A nanobody against an ATP synthase delta/epsilon domain

The starting design was a nanobody of 115 residues, set against a largely hydrophobic patch of strands on its target, the ATP synthase F1 complex delta/epsilon subunit N-terminal domain-containing protein from a Candidatus Saccharibacteria bacterium. Nobody measured binding here; every structure and outcome came from a prediction model.

Target sequence: MASRQDASTGEIVADKEEKTIPEGLIFCKVYSPYKTYFEGNVKSISAENDTGVFDILAKHHNFLTLLIPCQLVIRGIENAPEDREEVIKISRAIMQVRPNDVYVFLDI

Starting nanobody: QVQLQESGGGLVQPGGSLRLSCAASGSISSFLFMGWYRQPPGKQREWVATILSTGETHYADSVKGRFAISRDNAKNTVYLQMNDLKPEDTAVYYCNAMKDDKKSWGQGTQVTVSS

Structure prediction before any mutation:
């Protein structure tokens, strides 16, 4: 289809990577006031709020939501094997998404 | 770190209403969220309600339809309107807020629902 209005594409990089392909990543930080549980560039994060399971990828519009108890699944971690996933079991949390980053604040 | 002060607690009969207030020492317009927790006698603190910076509100199942969280940015205050109160709502109610990656808590206000 046709319509690829939602097809995500990376952006030309400000990070001086020569050519490419850091596009399509989003910075992810999962933390509490006392500890950082994950920090790094990733392709996607899966989570759940009161409307269901959803995924966040690069170039997502601004979005703020309350997460319910779920497993955060972080995929496509930069400089890691393609099949490596980071899974973090969480309780209630706040997820703040911007076009190129996502922050998950635990311990609410 | 923001200081939070709860008020409005007291003794009320079942079926009654109370409105709790949580006054912040600074502007709440930049807070990521504010919310209410409660600690019933002899039990762990439990979540009650949250209001996000977007204005979205969320509630624990036990209070949906009876409690309403709101805020007034001009007064730097968050409210919890509690209606149709039941004995199991008896608890110390705590306000919290998140600013600059730091969460703050109030000292709590006692709500007692009893005949």
């Amino acid at each position: 289809m046709a319509s690829r209005q939602d097809a995500s594409t990376g952006e030309i990089v400000a990070d001086k990577e020569e050519k490419t392909i850091p596009e399509g990543l989003i910075f992810c930080k999962v933390y509490s006031p006392y500890k950082t549980y994950f920090e790094g560039n990733v392709k996607s994060i899966s989570a759940e709020n009161d409307t269901g399971v959803f995924d966040i990828l690069a170039k997502h519009h601004n979005f703020l939501t309350l997460l319910i108890p779920c497993q955060l699944v972080i995929r496509g971690i930069e400089n890691a094997p393609e099949d490596r996933e980071e899974v973090i079991k969480i309780s209630r949390a706040i997820m703040q998404v911007r076009p190129n980053d996502v922050y998950v604040f635990l311990d609410i | 770190q923001v200081q939070l002060q709860e008020s409005g607690g007291g003794l009320v009969q079942p079926g009654g209403s109370l409105r709790l207030s949580c006054a912040a020492s600074g502007s709440i317009s930049s807070f990521l969220f504010m919310g209410w927790y409660r600690q019933p006698p002899g039990k762990q603190r439990e979540w009650v309600a949250t209001i996000l910076s977007t204005g979205e509100t969320h509630y624990a199942d036990s209070v949906k339809g009876r409690f309403a969280i709101s805020r007034d940015n001009a007064k730097n205050t968050v409210y919890l309107q509690m209606n149709d109160l039941k004995p199991e709502d008896t608890a110390v109610y705590y306000c919290n807020a998140m600013k600059d990656d730091k969460k703050s808590w109030g000292q709590g206000t006692q709500v007692t629902v009893s005949s």

Residues were numbered sequentially along each chain, with no antibody scheme. In the binder's CDR1, Leu32 lay against the target's Leu64 and Ile94, and Phe33 against Ile94 and Ile108. In CDR2, Leu52, Thr54 and His58 covered the target's Leu64, Thr65 and Leu66. From the framework, Trp47 rested on the target's Leu66 and Arg92, while Tyr37 hydrogen-bonded to Arg92 and the Ile108 backbone. In CDR3, Met98 met the target's Phe105, and Asp101 and Lys103 hydrogen-bonded to its Tyr31 and Asp107 backbone, respectively. Each step made one swap in the template, meaning the best design up to that point.

Step 1. Carrying Lys103→Leu in CDR3, the binder was predicted to be stronger than the starting template. The lysine's hydrogen bond to the target's Asp107 backbone gave way to leucine packing against Phe105, and the binder's Tyr37 lost its bond to Arg92. Covering an aromatic ring with a nonpolar side chain was apparently worth more than those polar contacts. This variant became the template.

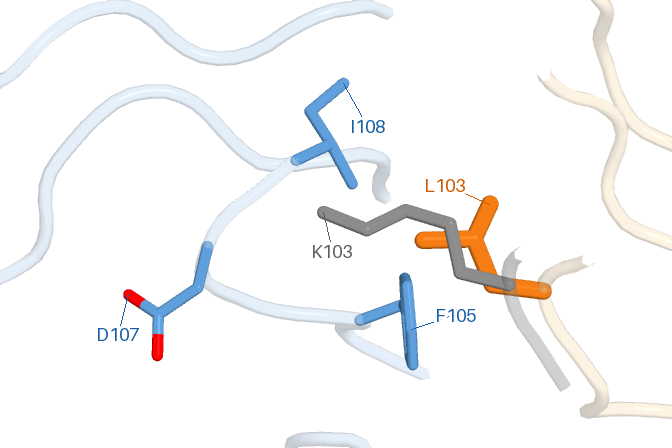
Lys103→Leu beside the target's Phe105, Asp107 and Ile108, with the old side chain gray, the new one orange and target residues blue, as in all the close-ups. Dashes in these pictures mark polar contacts in a single prediction; only those that persist from model to model count as bonds in the text.

Step 2. In the Leu52→Trp variant, changed in CDR2, the modelled interaction was greatly weakened. Leucine had rested on the target's Leu64 and Thr65; with tryptophan, the model could not place the binder reliably. The large ring may simply have lacked room, and the template kept its leucine.

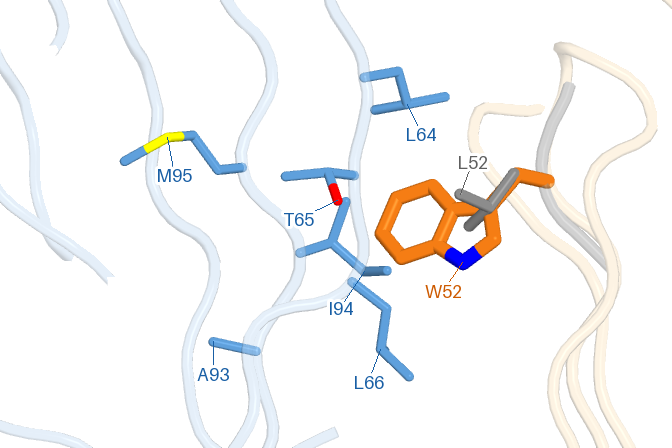
Leu52→Trp, laid onto the earlier design's pose, near the target's Leu64, Thr65, Leu66 and Ile94.

Step 3. The Leu103→Met variant, in CDR3, looked in the prediction like neither a better nor a worse binder than the template. Methionine leaned on the target's Phe105 as leucine had, suggesting that either nonpolar side chain could reach the ring. Leucine stayed.

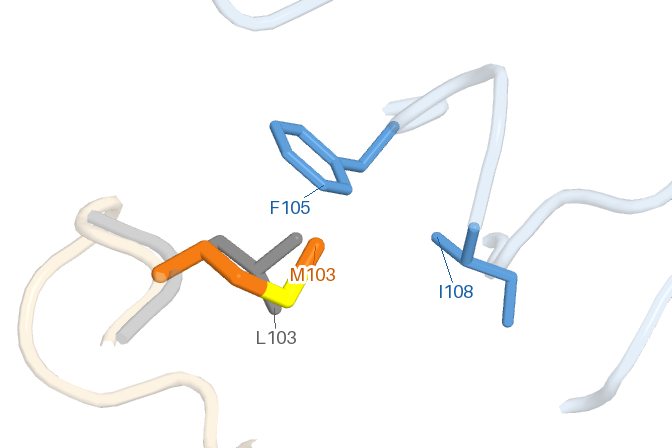
Leu103→Met with the target's Phe105 and Ile108.

Step 4. The Leu103→Ala variant was predicted to engage the target far less strongly than the template did. Alanine gave up the contact with the target's Phe105 and found no lasting replacement. Nonpolar character alone seemed insufficient at this CDR3 position, since the side chain also needed length. The swap was dropped.

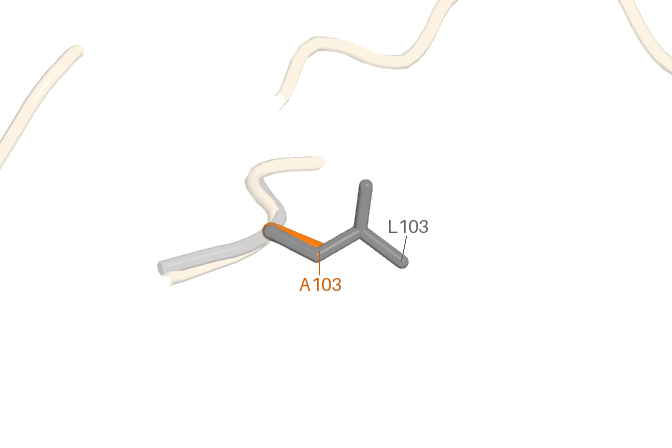
Leu103→Ala, with the old binder laid onto the new pose and no target residue near enough to draw.

Step 5. The Phe33→Arg variant, in CDR1, was computed to be a much weaker binder than the template. Phenylalanine had nestled against the target's Ile94 and Phe105, whereas arginine left the model without a dependable pose. Burying a charge among such oily residues would probably have been costly, and Phe33 remained.

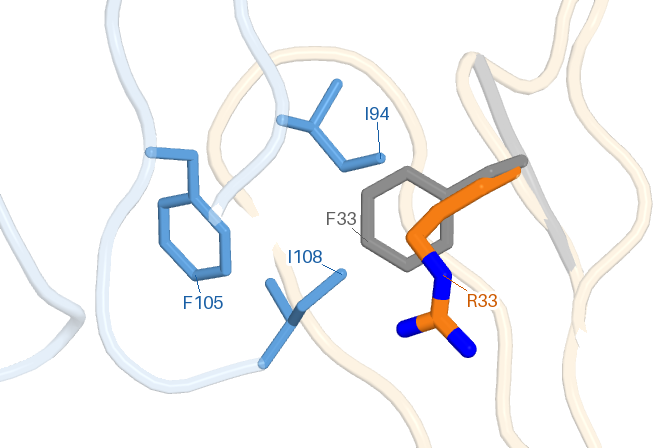
Phe33→Arg, laid onto the earlier design's pose, with the target's Ile94, Phe105 and Ile108.

Step 6. Carrying Asp101→Glu in CDR3, the binder was expected to attach more firmly. Aspartate had hydrogen-bonded to the target's Tyr31, and glutamate lay against that residue instead. The extra methylene may have offered the ring some surface while preserving the charge, although the contacts did not fully explain the gain. Glu101 joined Leu103 in the template.

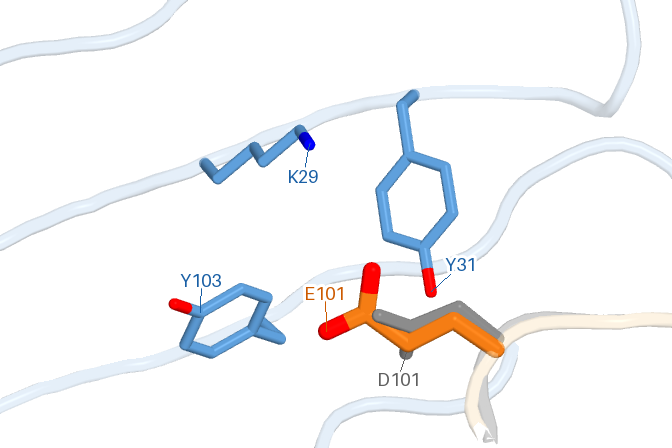
Asp101→Glu with the target's Lys29, Tyr31 and Tyr103.

Step 7. With His58→Lys in CDR2, the binder was predicted to be far weaker than the template. Lysine kept histidine's contact with the target's Leu66 and added a salt bridge to Asp50, while the binder's Leu32 reached Phe105. However, the binder's Leu52 came away from Thr65, Thr54 from Leu64, and Leu103 from Phe105. The new charge pair apparently could not pay for the lost packing, so histidine stayed.

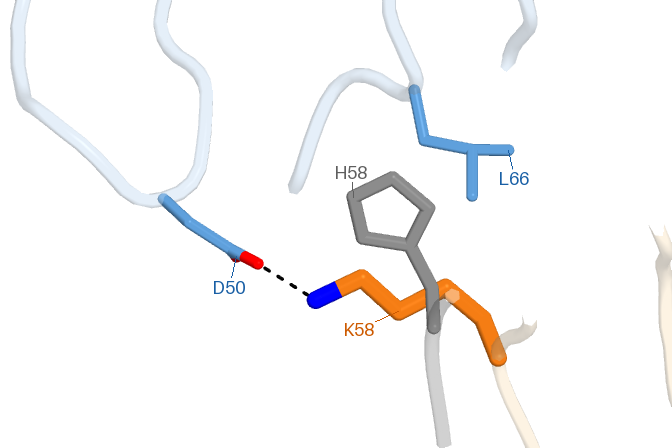
His58→Lys with the target's Asp50 and Leu66.

Step 8. In the His58→Leu variant, the computed interaction was sharply weakened. Leucine still touched the target's Leu66, a natural nonpolar partner, but the binder's Leu52 and Thr54 again lost Thr65 and Leu64. This suggested that histidine helped seat the rest of CDR2. The template was unchanged.

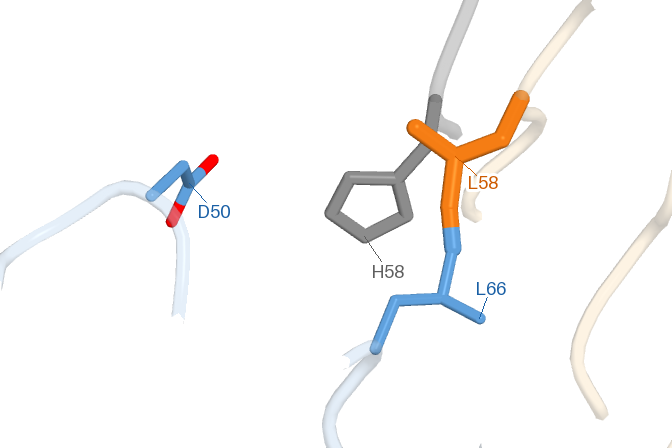
His58→Leu with the target's Asp50 and Leu66.

Step 9. The Leu32→Ile variant, in CDR1, looked about equal to the template in predicted binding. Leucine had touched the target's Leu64 and Gln96, and its isomer kept only Leu64. The Gln96 contact therefore seemed dispensable, but with nothing gained, leucine was retained.

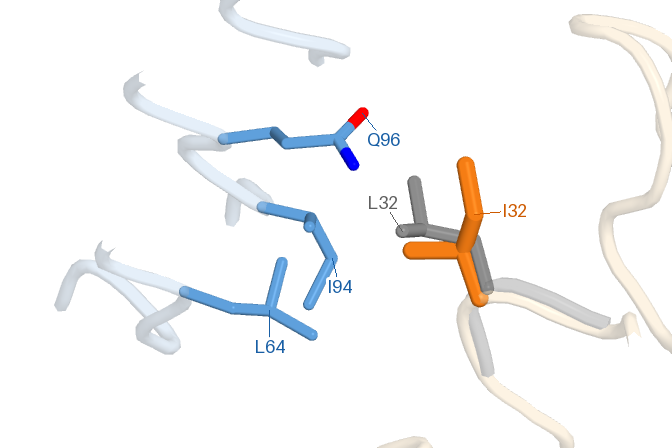
Leu32→Ile with the target's Leu64, Ile94 and Gln96.

Step 10. The His58→Gln variant, in CDR2, engaged the target much less strongly than the template did, according to the model. Glutamine held on to the target's Leu66, but the whole binder shifted. Its Leu52 picked up Leu66 and Ile94, and its Leu32 picked up Phe105, while Phe33 and Leu103 both left that ring. A polar side chain of similar size apparently could not stand in for histidine, and the swap was discarded.

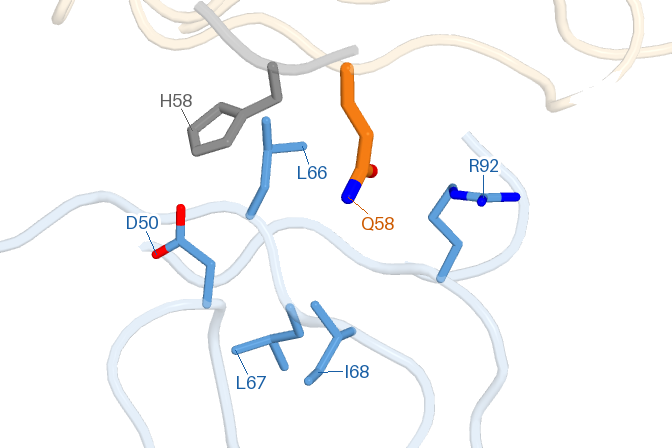
His58→Gln with the target's Asp50, Leu66 and Arg92 among the residues drawn.

Step 11. The Leu52→Gly variant, in CDR2, was predicted to be a far weaker binder than the template. With no side chain left to cover the target's Leu64 and Thr65, no trustworthy pose emerged. Glycine probably left a gap and may also have loosened the loop. Leu52 was kept.

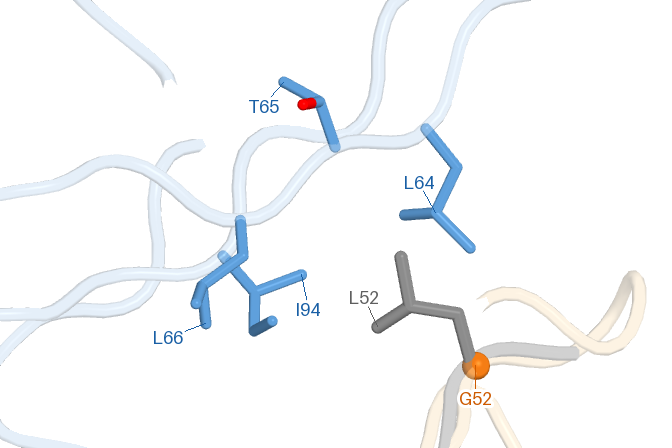
Leu52→Gly, laid onto the earlier design's pose, with the target's Leu64, Thr65, Leu66 and Ile94.

Step 12. Carrying Leu32→Met in CDR1, the binder was expected to attach less firmly. Methionine kept the target's Leu64 and Gln96 and reached Ile94, and the binder's His58 gained a hydrogen bond to Asp50. Yet the binder's Phe33 lost Phe105, and Thr54 lost Leu64. The longer chain may have unsettled its neighbours in a way that compact leucine and isoleucine did not. It was not carried forward.

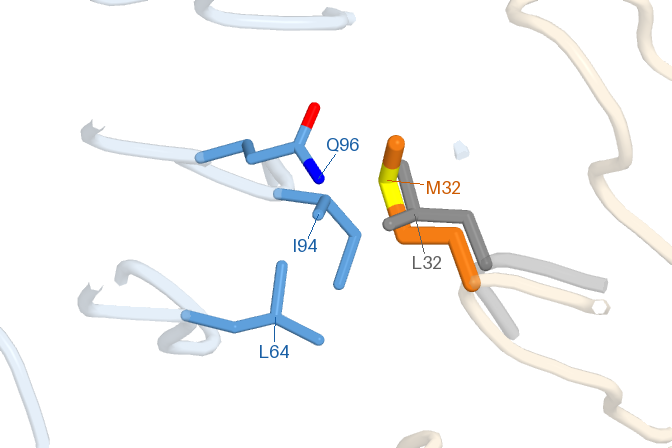
Leu32→Met with the target's Leu64, Ile94 and Gln96.

Step 13. With Ser53→Arg in CDR2, the binder was predicted to be weaker than the template. Serine had only grazed the target's Leu64, and arginine merely brushed Leu64 and Gln96. Meanwhile the binder's Phe33 lost its contact with Phe105. The bulky, charged side chain seemed to disturb the fit without finding a partner, so serine remained.

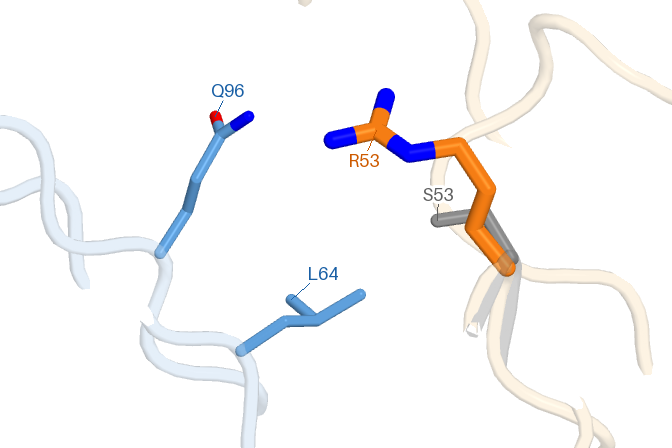
Ser53→Arg with the target's Leu64 and Gln96.

Step 14. In the Met98→Trp variant, changed in CDR3, the modelled interaction was weakened. Both side chains lay against the target's Phe105, so the contacts did not explain the loss. Tryptophan's double ring may have been too bulky to sit comfortably, and the template kept methionine.

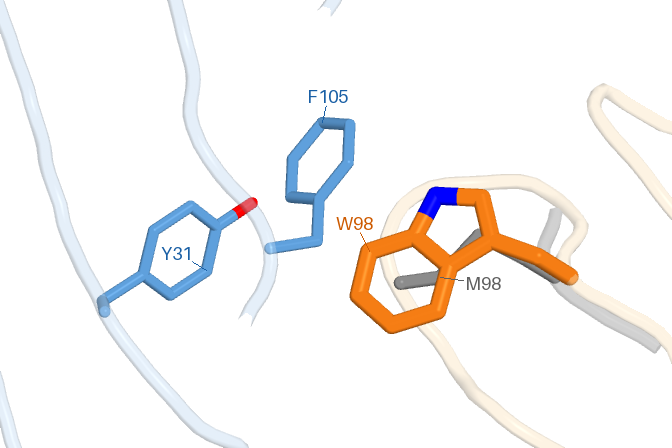
Met98→Trp with the target's Tyr31 and Phe105.

Step 15. The Met98→Phe variant looked, in the prediction, like a better binder than the template. The partner was once again the target's Phe105, so the difference presumably lay in the quality of the fit. A single aromatic ring may have offered a more rigid surface than methionine without the bulk of tryptophan. Phe98 entered the template alongside Glu101 and Leu103.

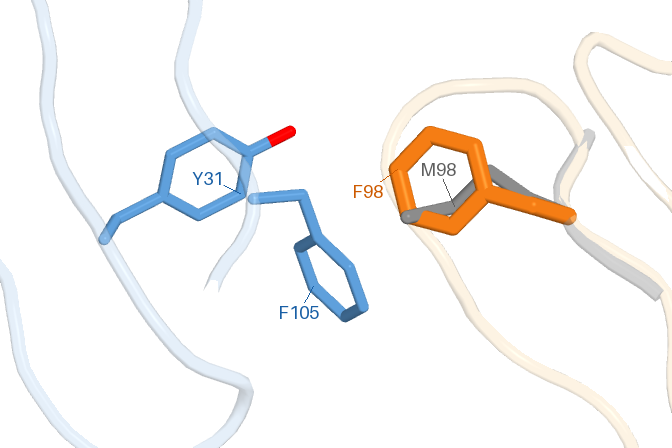
Met98→Phe with the target's Tyr31 and Phe105.

Step 16. The Leu52→Val variant, in CDR2, was computed to engage the target far less strongly than the template did. Even this modest shortening of the side chain covering the target's Leu64 and Thr65 left the binder's placement uncertain. Together with tryptophan and glycine, valine pointed to a narrow requirement for leucine's size and shape. The template stood.

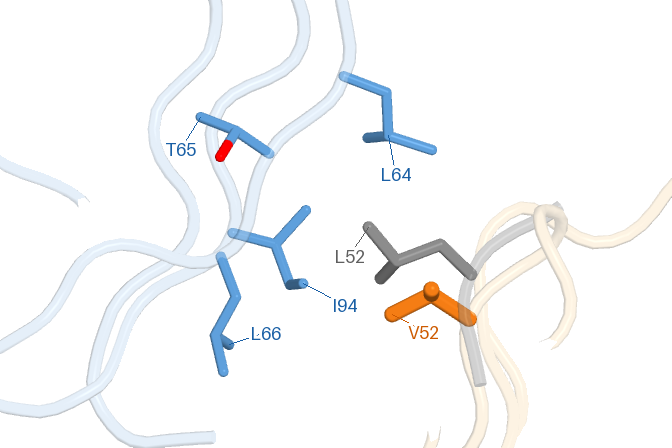
Leu52→Val, laid onto the earlier design's pose, with the target's Leu64, Thr65, Leu66 and Ile94.

Step 17. The Glu101→Leu variant, in CDR3, was predicted to be a weaker binder than the template. In this template, glutamate only skimmed the target's Lys29, Tyr31 and Tyr103, and leucine skimmed Tyr31 alone. Such faint contacts explained little, though an acid may have suited this partly exposed edge near a lysine. Glutamate stayed.

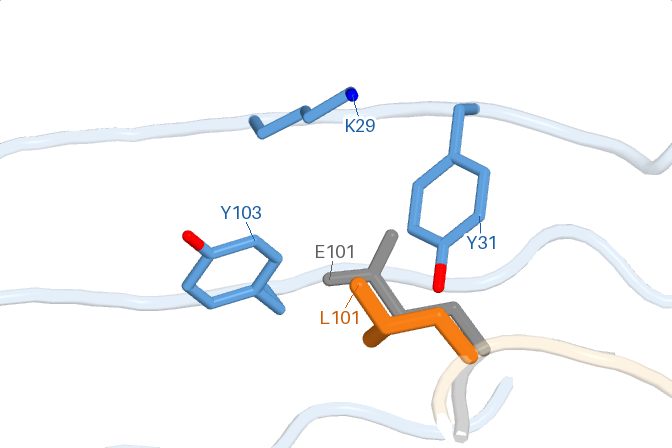
Glu101→Leu with the target's Lys29, Tyr31 and Tyr103.

Step 18. Carrying His58→Ile in CDR2, the binder was expected to attach much less firmly. Isoleucine preserved the contact with the target's Leu66, and the binder's Leu52 gained Ile94, but the binder's Glu56 came close to the target's Asp50, where like charges would repel. Every replacement for histidine had touched Leu66 while altering contacts elsewhere, suggesting that its flat ring helped position the binder. His58 was retained.

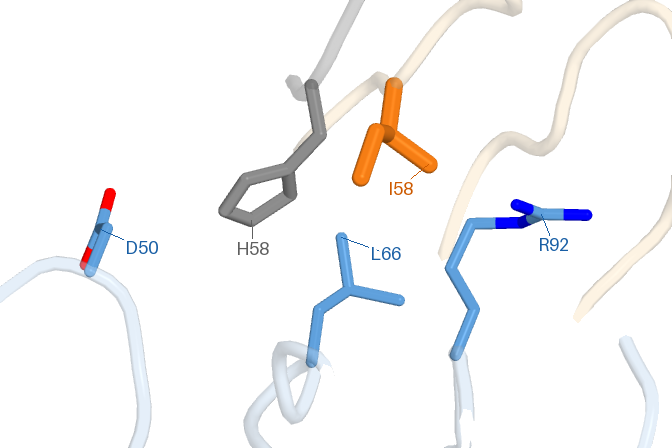
His58→Ile with the target's Asp50, Leu66 and Arg92.

The best design overall was the template from step 15, carrying Met98→Phe, Asp101→Glu and Lys103→Leu, all in CDR3. Its predicted binding was far better than that of the starting design, and the model was confident in its interface.

Final nanobody: QVQLQESGGGLVQPGGSLRLSCAASGSISSFLFMGWYRQPPGKQREWVATILSTGETHYADSVKGRFAISRDNAKNTVYLQMNDLKPEDTAVYYCNAFKDEKLSWGQGTQVTVSS

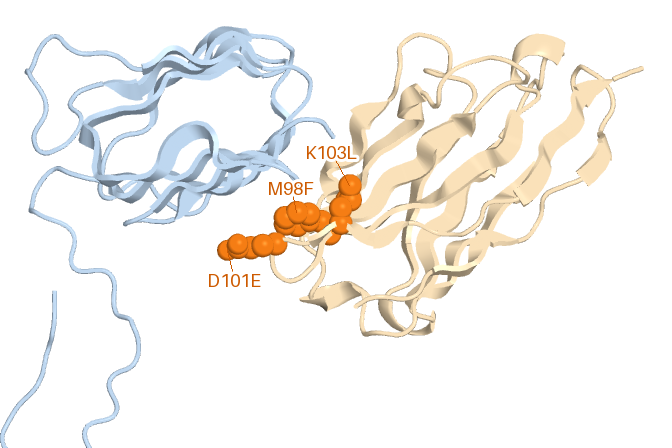
The whole final complex, with the target pale blue, the binder pale orange and the side chains that differ from the start as orange spheres.

For this target, the predictions favored well-fitted nonpolar cover over Leu64, Leu66, Ile94 and Phe105. Around the target's Phe105, the binder did best with phenylalanine at 33 and 98 and with leucine or methionine at 103. Along the target's Leu64 to Leu66, the preferences were leucine at 52, histidine at 58, leucine or isoleucine at 32, and serine over arginine at 53. At the edge near the target's Tyr31 and Lys29, glutamate suited binder position 101. The binder's Tyr37, Trp47 and Thr54 also carried the interface, but were never varied.

The predictions argued against tryptophan at binder positions 52 and 98, shorter side chains at 52 and 103, methionine at 32 and arginine at 33. They also discouraged accepting a salt bridge or hydrogen bond to the target's Asp50 when it came with a loss of hydrophobic packing.